# A two-helix minibinder for ribosomal protein uS17

A phenylalanine stands out on one strand of the target, its aromatic ring set in a stretch rich in lysine and arginine. The target is bacterial uS17, an RNA-binding protein of the small ribosomal subunit.

Target sequence: MPRRVLQGQVISAKSDKTIIVSVERRFKHPMYHKTVKIAKKYAVHDPDNLYNQGDKVKIIESRPISKTKCWRVIEDKGQ

Starting sequence of the 67-residue binder: SLEALRMLKEEFQEFMREYDEEIRNIKALIAEGPSDLLRELLASVKRDREMVRRYFEREIAKEMAQQ

All structures and effects on binding come from a computer model's predictions, and none is measured. Mutations are always in the binder, and each mutant is built on the running best and compared with it. At first that is the starting design, which the model cannot place reliably on the target.

1. What does E18->F + L38->V do to the starting design? The pair is predicted to be deleterious and is dropped. Helix 1 trades an acid for an aromatic ring, while helix 2 gains a β-branched residue less suited to helices. Neither design docks convincingly, so contacts cannot explain the result.

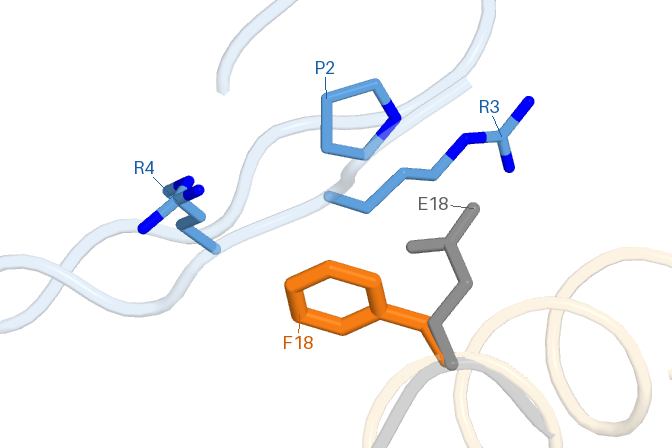
E18->F, with the old side chain in gray overlaid on the new in orange, and target P2, R3 and R4 in blue. Dashes in these pictures mark polar contacts in a single prediction; only those that persist from model to model count as bonds in the text.

2. How does Y19->D, in helix 1, fare? It is predicted to be strongly beneficial and gives the new running best. The binder now takes a defined position, with D19 just grazing target K40. A small acid plausibly suits this basic neighborhood better than a bulky ring, although so light a contact hardly explains so large a gain.

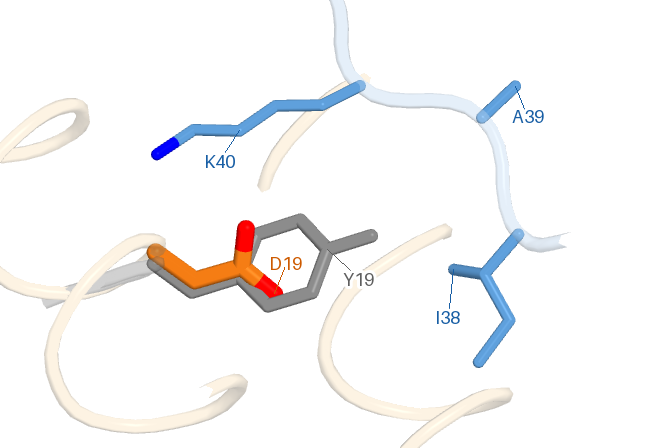
Y19->D beside target I38, A39 and K40.

3. What follows from the charge reversal E59->K in helix 2? The prediction is strongly deleterious, so E59 stays. The glutamate lies against target H29 and hydrogen-bonds to it, whereas the lysine mutant has no reliable placement. Lysine cannot accept a hydrogen bond and brings positive charge toward a basic protein, either of which could be responsible.

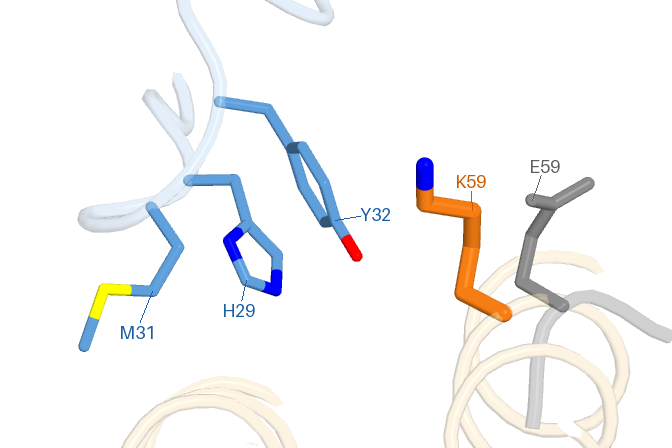
E59->K with target H29, M31 and Y32.

4. What is the effect of Y55->S, also in helix 2? This mutation is predicted to be strongly deleterious and is discarded. The tyrosine rests on target F27 and V36, and with serine the model no longer settles on a binding mode. Serine is probably too small and polar to cover this hydrophobic patch.

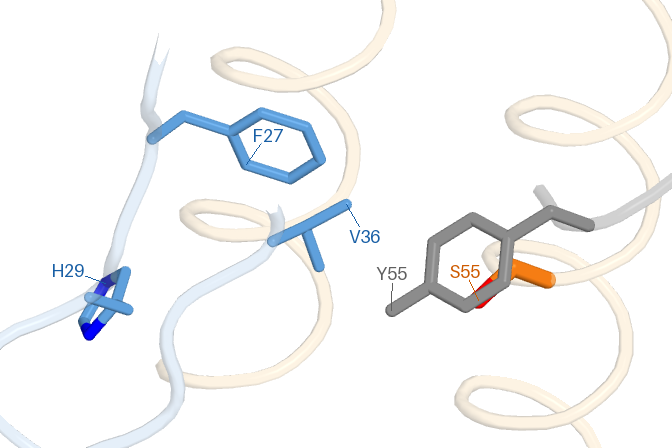
Y55->S near target F27, H29 and V36.

5. How does F56->H + K62->H in helix 2 compare? The double mutation is predicted to be strongly deleterious, leaving the running best unchanged. Beforehand, F56 sits against target F27 and K62 only brushes target Y32; afterward, the docking is uncertain. A polar ring in place of F56 is the likelier cause, but the two mutations are not tested separately.

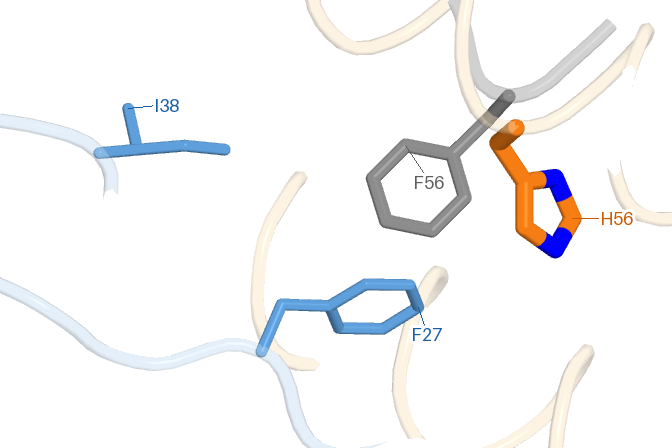
F56->H with target F27 and I38.

6. What happens with V52->W? A strongly deleterious effect is predicted, and valine is retained. From helix 2, V52 meets target I38 in a compact aliphatic contact, while the tryptophan mutant cannot be placed with confidence. Both residues are hydrophobic, which suggests that the large indole simply lacks room.

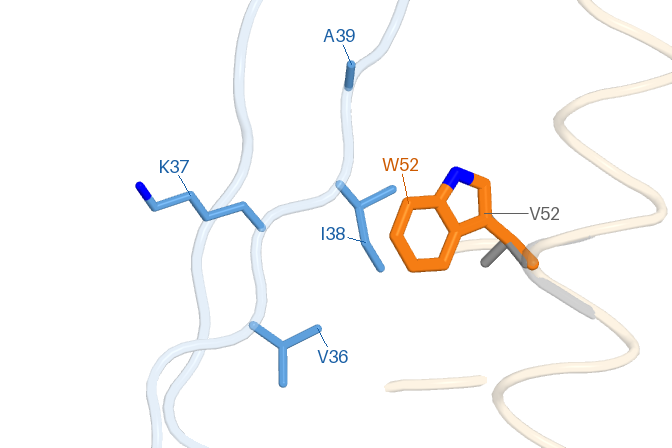
V52->W, overlaid on the earlier pose, with target V36, K37, I38 and A39.

7. Does E40->D in helix 2 make a difference? It is predicted to be neutral and is not carried forward. E40 forms a salt bridge with target K14, while the shorter aspartate finds no lasting partner. That bridge seems to contribute little, as is common for ion pairs that compete with water.

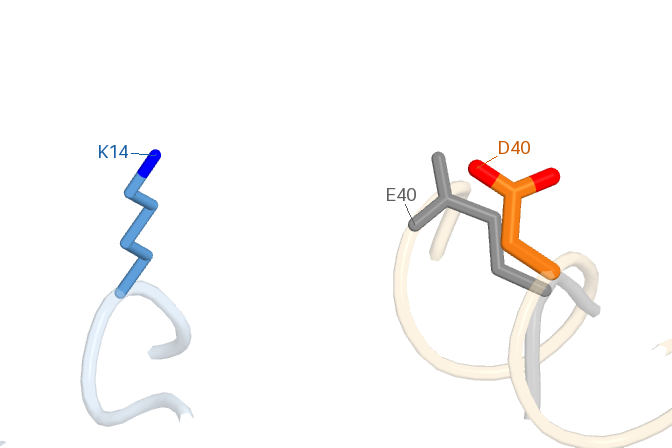
E40->D and target K14.

8. What comes of E63->A, near the end of helix 2? The mutation is predicted to be beneficial and joins the running best. Glutamate leans on target M31, which alanine scarcely reaches, but binder Q66 now lies against that methionine and binder E18 gains a salt bridge to target R4. Removing a charge beside a nonpolar side chain may help, as may alanine's preference for helices.

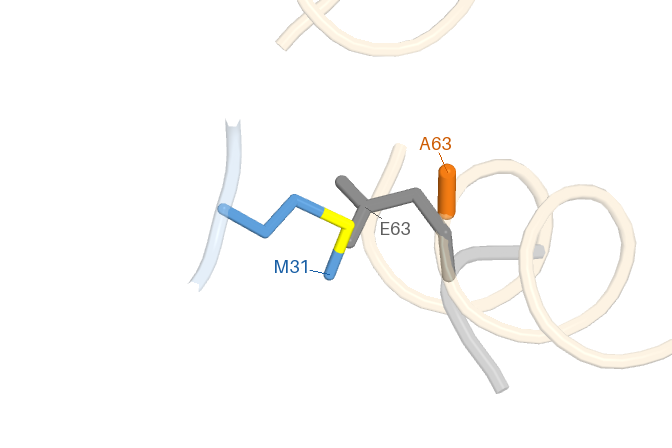
E63->A beside target M31.

9. Where does M7->L + E22->Y, both in helix 1, rank? Predicted to be deleterious, the pair is set aside. Leucine keeps methionine's contact with target P30. Y22 keeps glutamate's contact with target Y42, presses on target K41 and hydrogen-bonds to the backbone of K41 and A43. However, binder A28 and L37 lose target T68 and S15, respectively, and binder R47 approaches the like-charged K41. The ring may shift the binder, though its effect is not isolated.

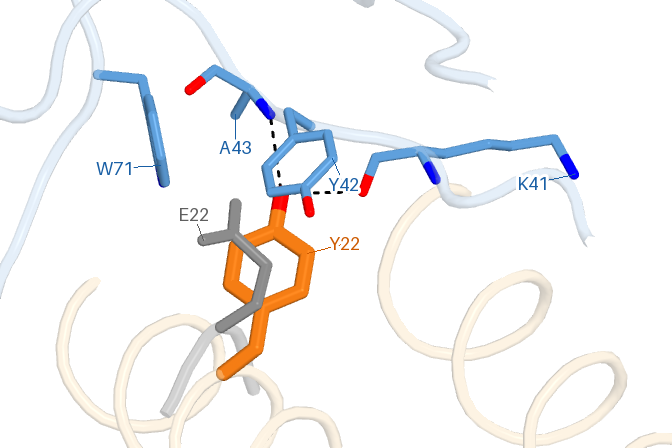
E22->Y with target K41, Y42, A43 and W71.

10. What about E22->N on its own? This is predicted to be beneficial, and the mutant becomes the running best. Asparagine preserves the contact with target Y42 and adds a hydrogen bond to the backbone of target K41. Binder E11 also gains a salt bridge to target R25, and binder F15 a backbone hydrogen bond with target K40. A short amide appears able to reach the strand without displacing its neighbors.

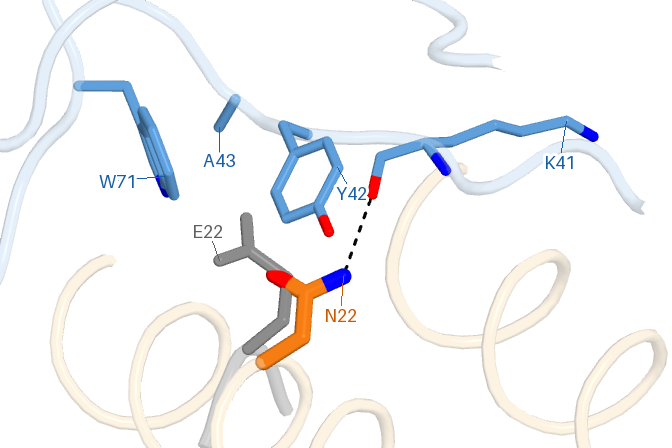
E22->N with target K41, Y42, A43 and W71.

11. How does the design respond to E14->Y in helix 1? The predicted effect is neutral, so E14 remains. Tyrosine turns a glancing contact with target R25 into a hydrogen bond, and binder F56 reaches target I38. Meanwhile binder E11 loses its bridge to R25, and binder F15 and E18 lose their polar links to target K40. The gains and losses may cancel.

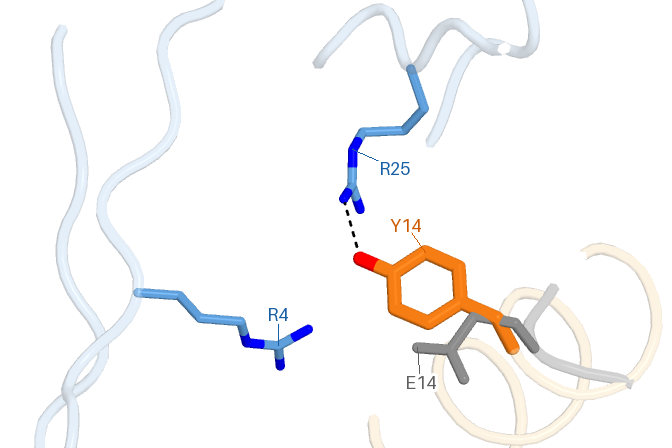
E14->Y near target R4 and R25.

12. What does F15->Y + L29->I in helix 1 bring? Together they are predicted to be deleterious, and neither is kept. F15 lies against target R25, F27, I38 and K40. Tyrosine loses F27 and the backbone hydrogen bond with K40, while binder D19 loses its salt bridge to that lysine. L29 skims target A43 and C70, and isoleucine only A43. A poorly fitting hydroxyl at position 15 is plausible, but I29 could contribute.

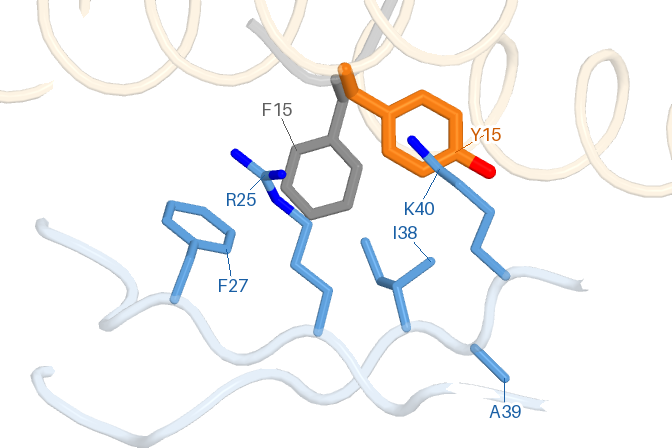
F15->Y among target R25, F27, I38, A39 and K40.

13. What is the result of E21->W in helix 1? It is predicted to be deleterious, and the running best stands. E21 forms salt bridges with target R4 and K69, despite lying near the acidic target E61. Tryptophan exchanges these for contacts with target E61 and P64, and polar links from binder E11, F15 and E18 to target R25 and K40 disappear. Charge pairing seems worth more here than added surface.

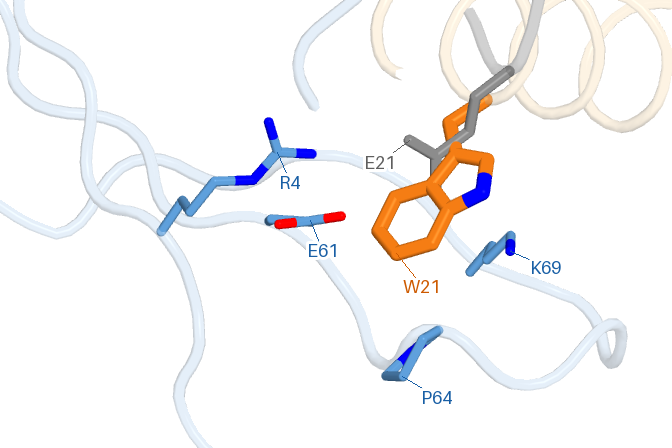
E21->W with target R4, E61, P64 and K69.

14. How does E14->Q + Y55->F, one mutation in each helix, turn out? The combination is predicted to be neutral and is not adopted. Position 14 still only grazes target R25, and phenylalanine rests on target V36 as tyrosine does. Binder E59 gains packing against target H29, while binder E11 loses its bridge to R25. Read alongside Y55->S, this suggests that the ring matters more than the hydroxyl.

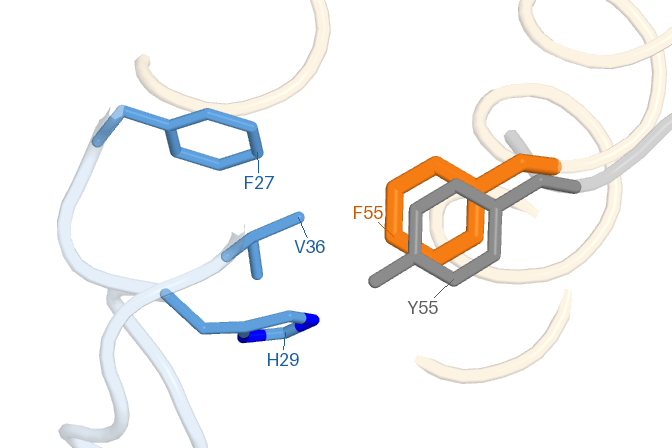
Y55->F near target F27, H29 and V36.

15. What happens when E11->Y + F15->E rearranges helix 1? The pair is predicted to be beneficial and is carried forward. Y11 gives up glutamate's bridge to target R25 but still covers target F27. E15 leaves F27, stays against target I38 and forms salt bridges with target R25 and K40. Binder E14 now pairs with R25, while binder E18 trades its bridges to R25 and K40 for a hydrogen bond to target Y42. Ring and acid may be better matched to their surroundings this way round, though neither earns the credit alone.

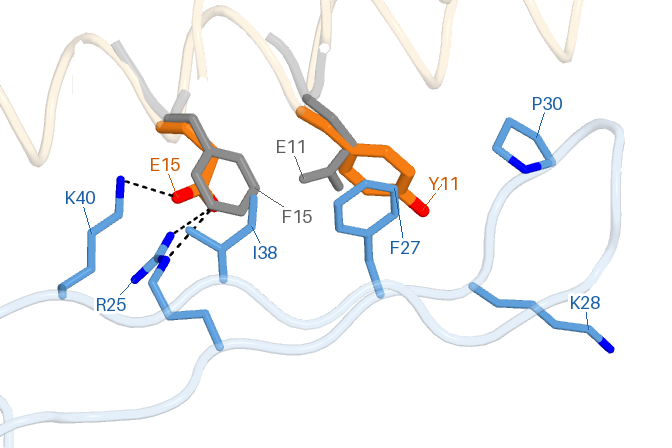
E11->Y + F15->E with target R25, F27, K28, P30, I38 and K40.

16. What should be expected of E15->P + K62->R? These mutations are predicted to be strongly deleterious and are rejected. Proline touches target F27 and has a backbone hydrogen bond with target K40, but forfeits both of glutamate's salt bridges. Contacts shift along helix 1, with binder L8 leaving target H29. In helix 2, arginine brushes target Y32 much as lysine does. Proline, which also distorts helices, is the probable cause, although it is not tested alone.

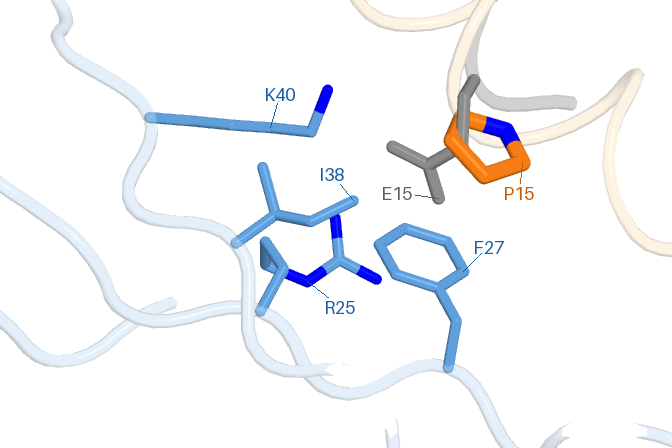
E15->P with target R25, F27, I38 and K40.

17. How does M7->Q, early in helix 1, perform? The prediction is neutral, and methionine stays. Both side chains lie against target P30, so glutamine's methylene groups apparently supply enough surface for this contact.

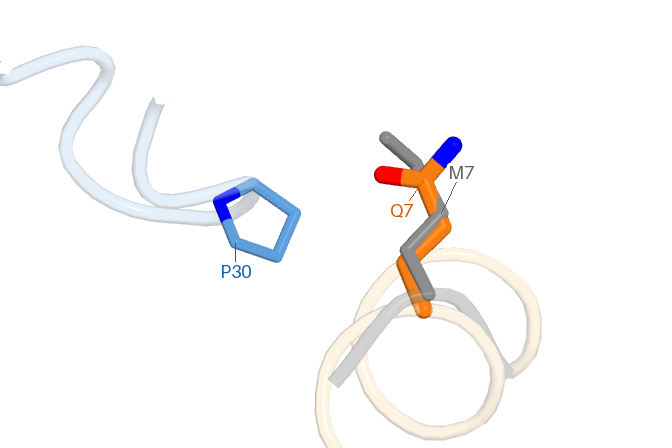
M7->Q beside target P30.

18. What does N22->K do in helix 1? It is predicted to be strongly deleterious, so asparagine is kept. Lysine retains the hydrogen bond to the backbone of target K41 and the contact with target Y42, and now also presses on K41. Binder E18 loses its hydrogen bond to Y42 while pairing with target R25, and binder D19 loses its packing against target K40. As with tyrosine, extra bulk may disturb the neighbors, here compounded by positive charge beside target lysines.

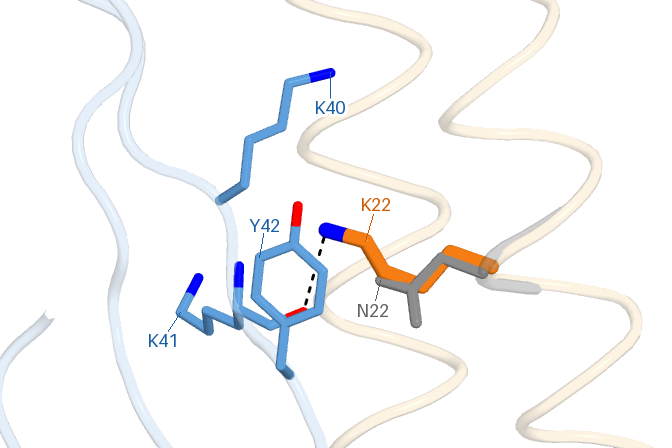
N22->K with target K40, K41 and Y42.

The best design overall is mutant 15, which carries E11->Y + F15->E + Y19->D + E22->N + E63->A. Its predicted binding is far better than that of the start, and its interface is modelled with confidence.

Final sequence: SLEALRMLKEYFQEEMREDDENIRNIKALIAEGPSDLLRELLASVKRDREMVRRYFEREIAKAMAQQ

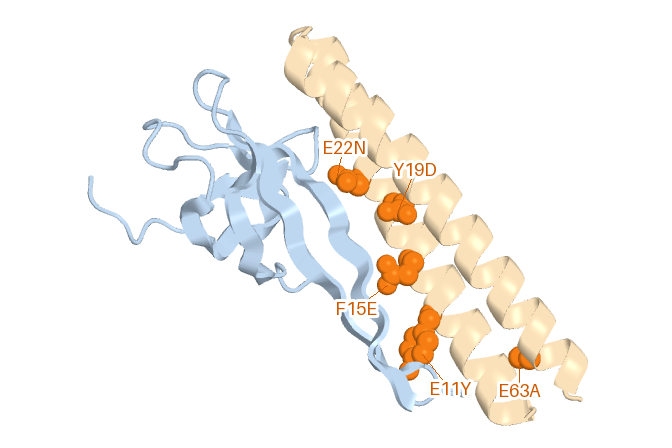
The final complex, with the target in pale blue, the binder in pale orange and side chains that differ from the start as orange spheres.

The predictions favor a binder that covers target F27, V36 and I38 with fitted hydrophobic side chains: aromatic rings at binder positions 11, 55 and 56, and a compact valine at 52. Alongside these, they favor acids at 15, 19 and 21 facing target R25, K40, R4 and K69, a glutamate at 59 for target H29, and a short amide at 22 for the backbone of target K41. Alanine suits position 63, while 7, 14 and 40 tolerate some change. The preferences at 11, 15 and 56 rest on paired mutations and are less certain.

The predictions argue against lysine at 22 or 59, large rings at 19, 21 or 52, and loss of the ring at 55. With less certainty, they also disfavor tyrosine at 22, histidine at 56, and tyrosine or proline at 15.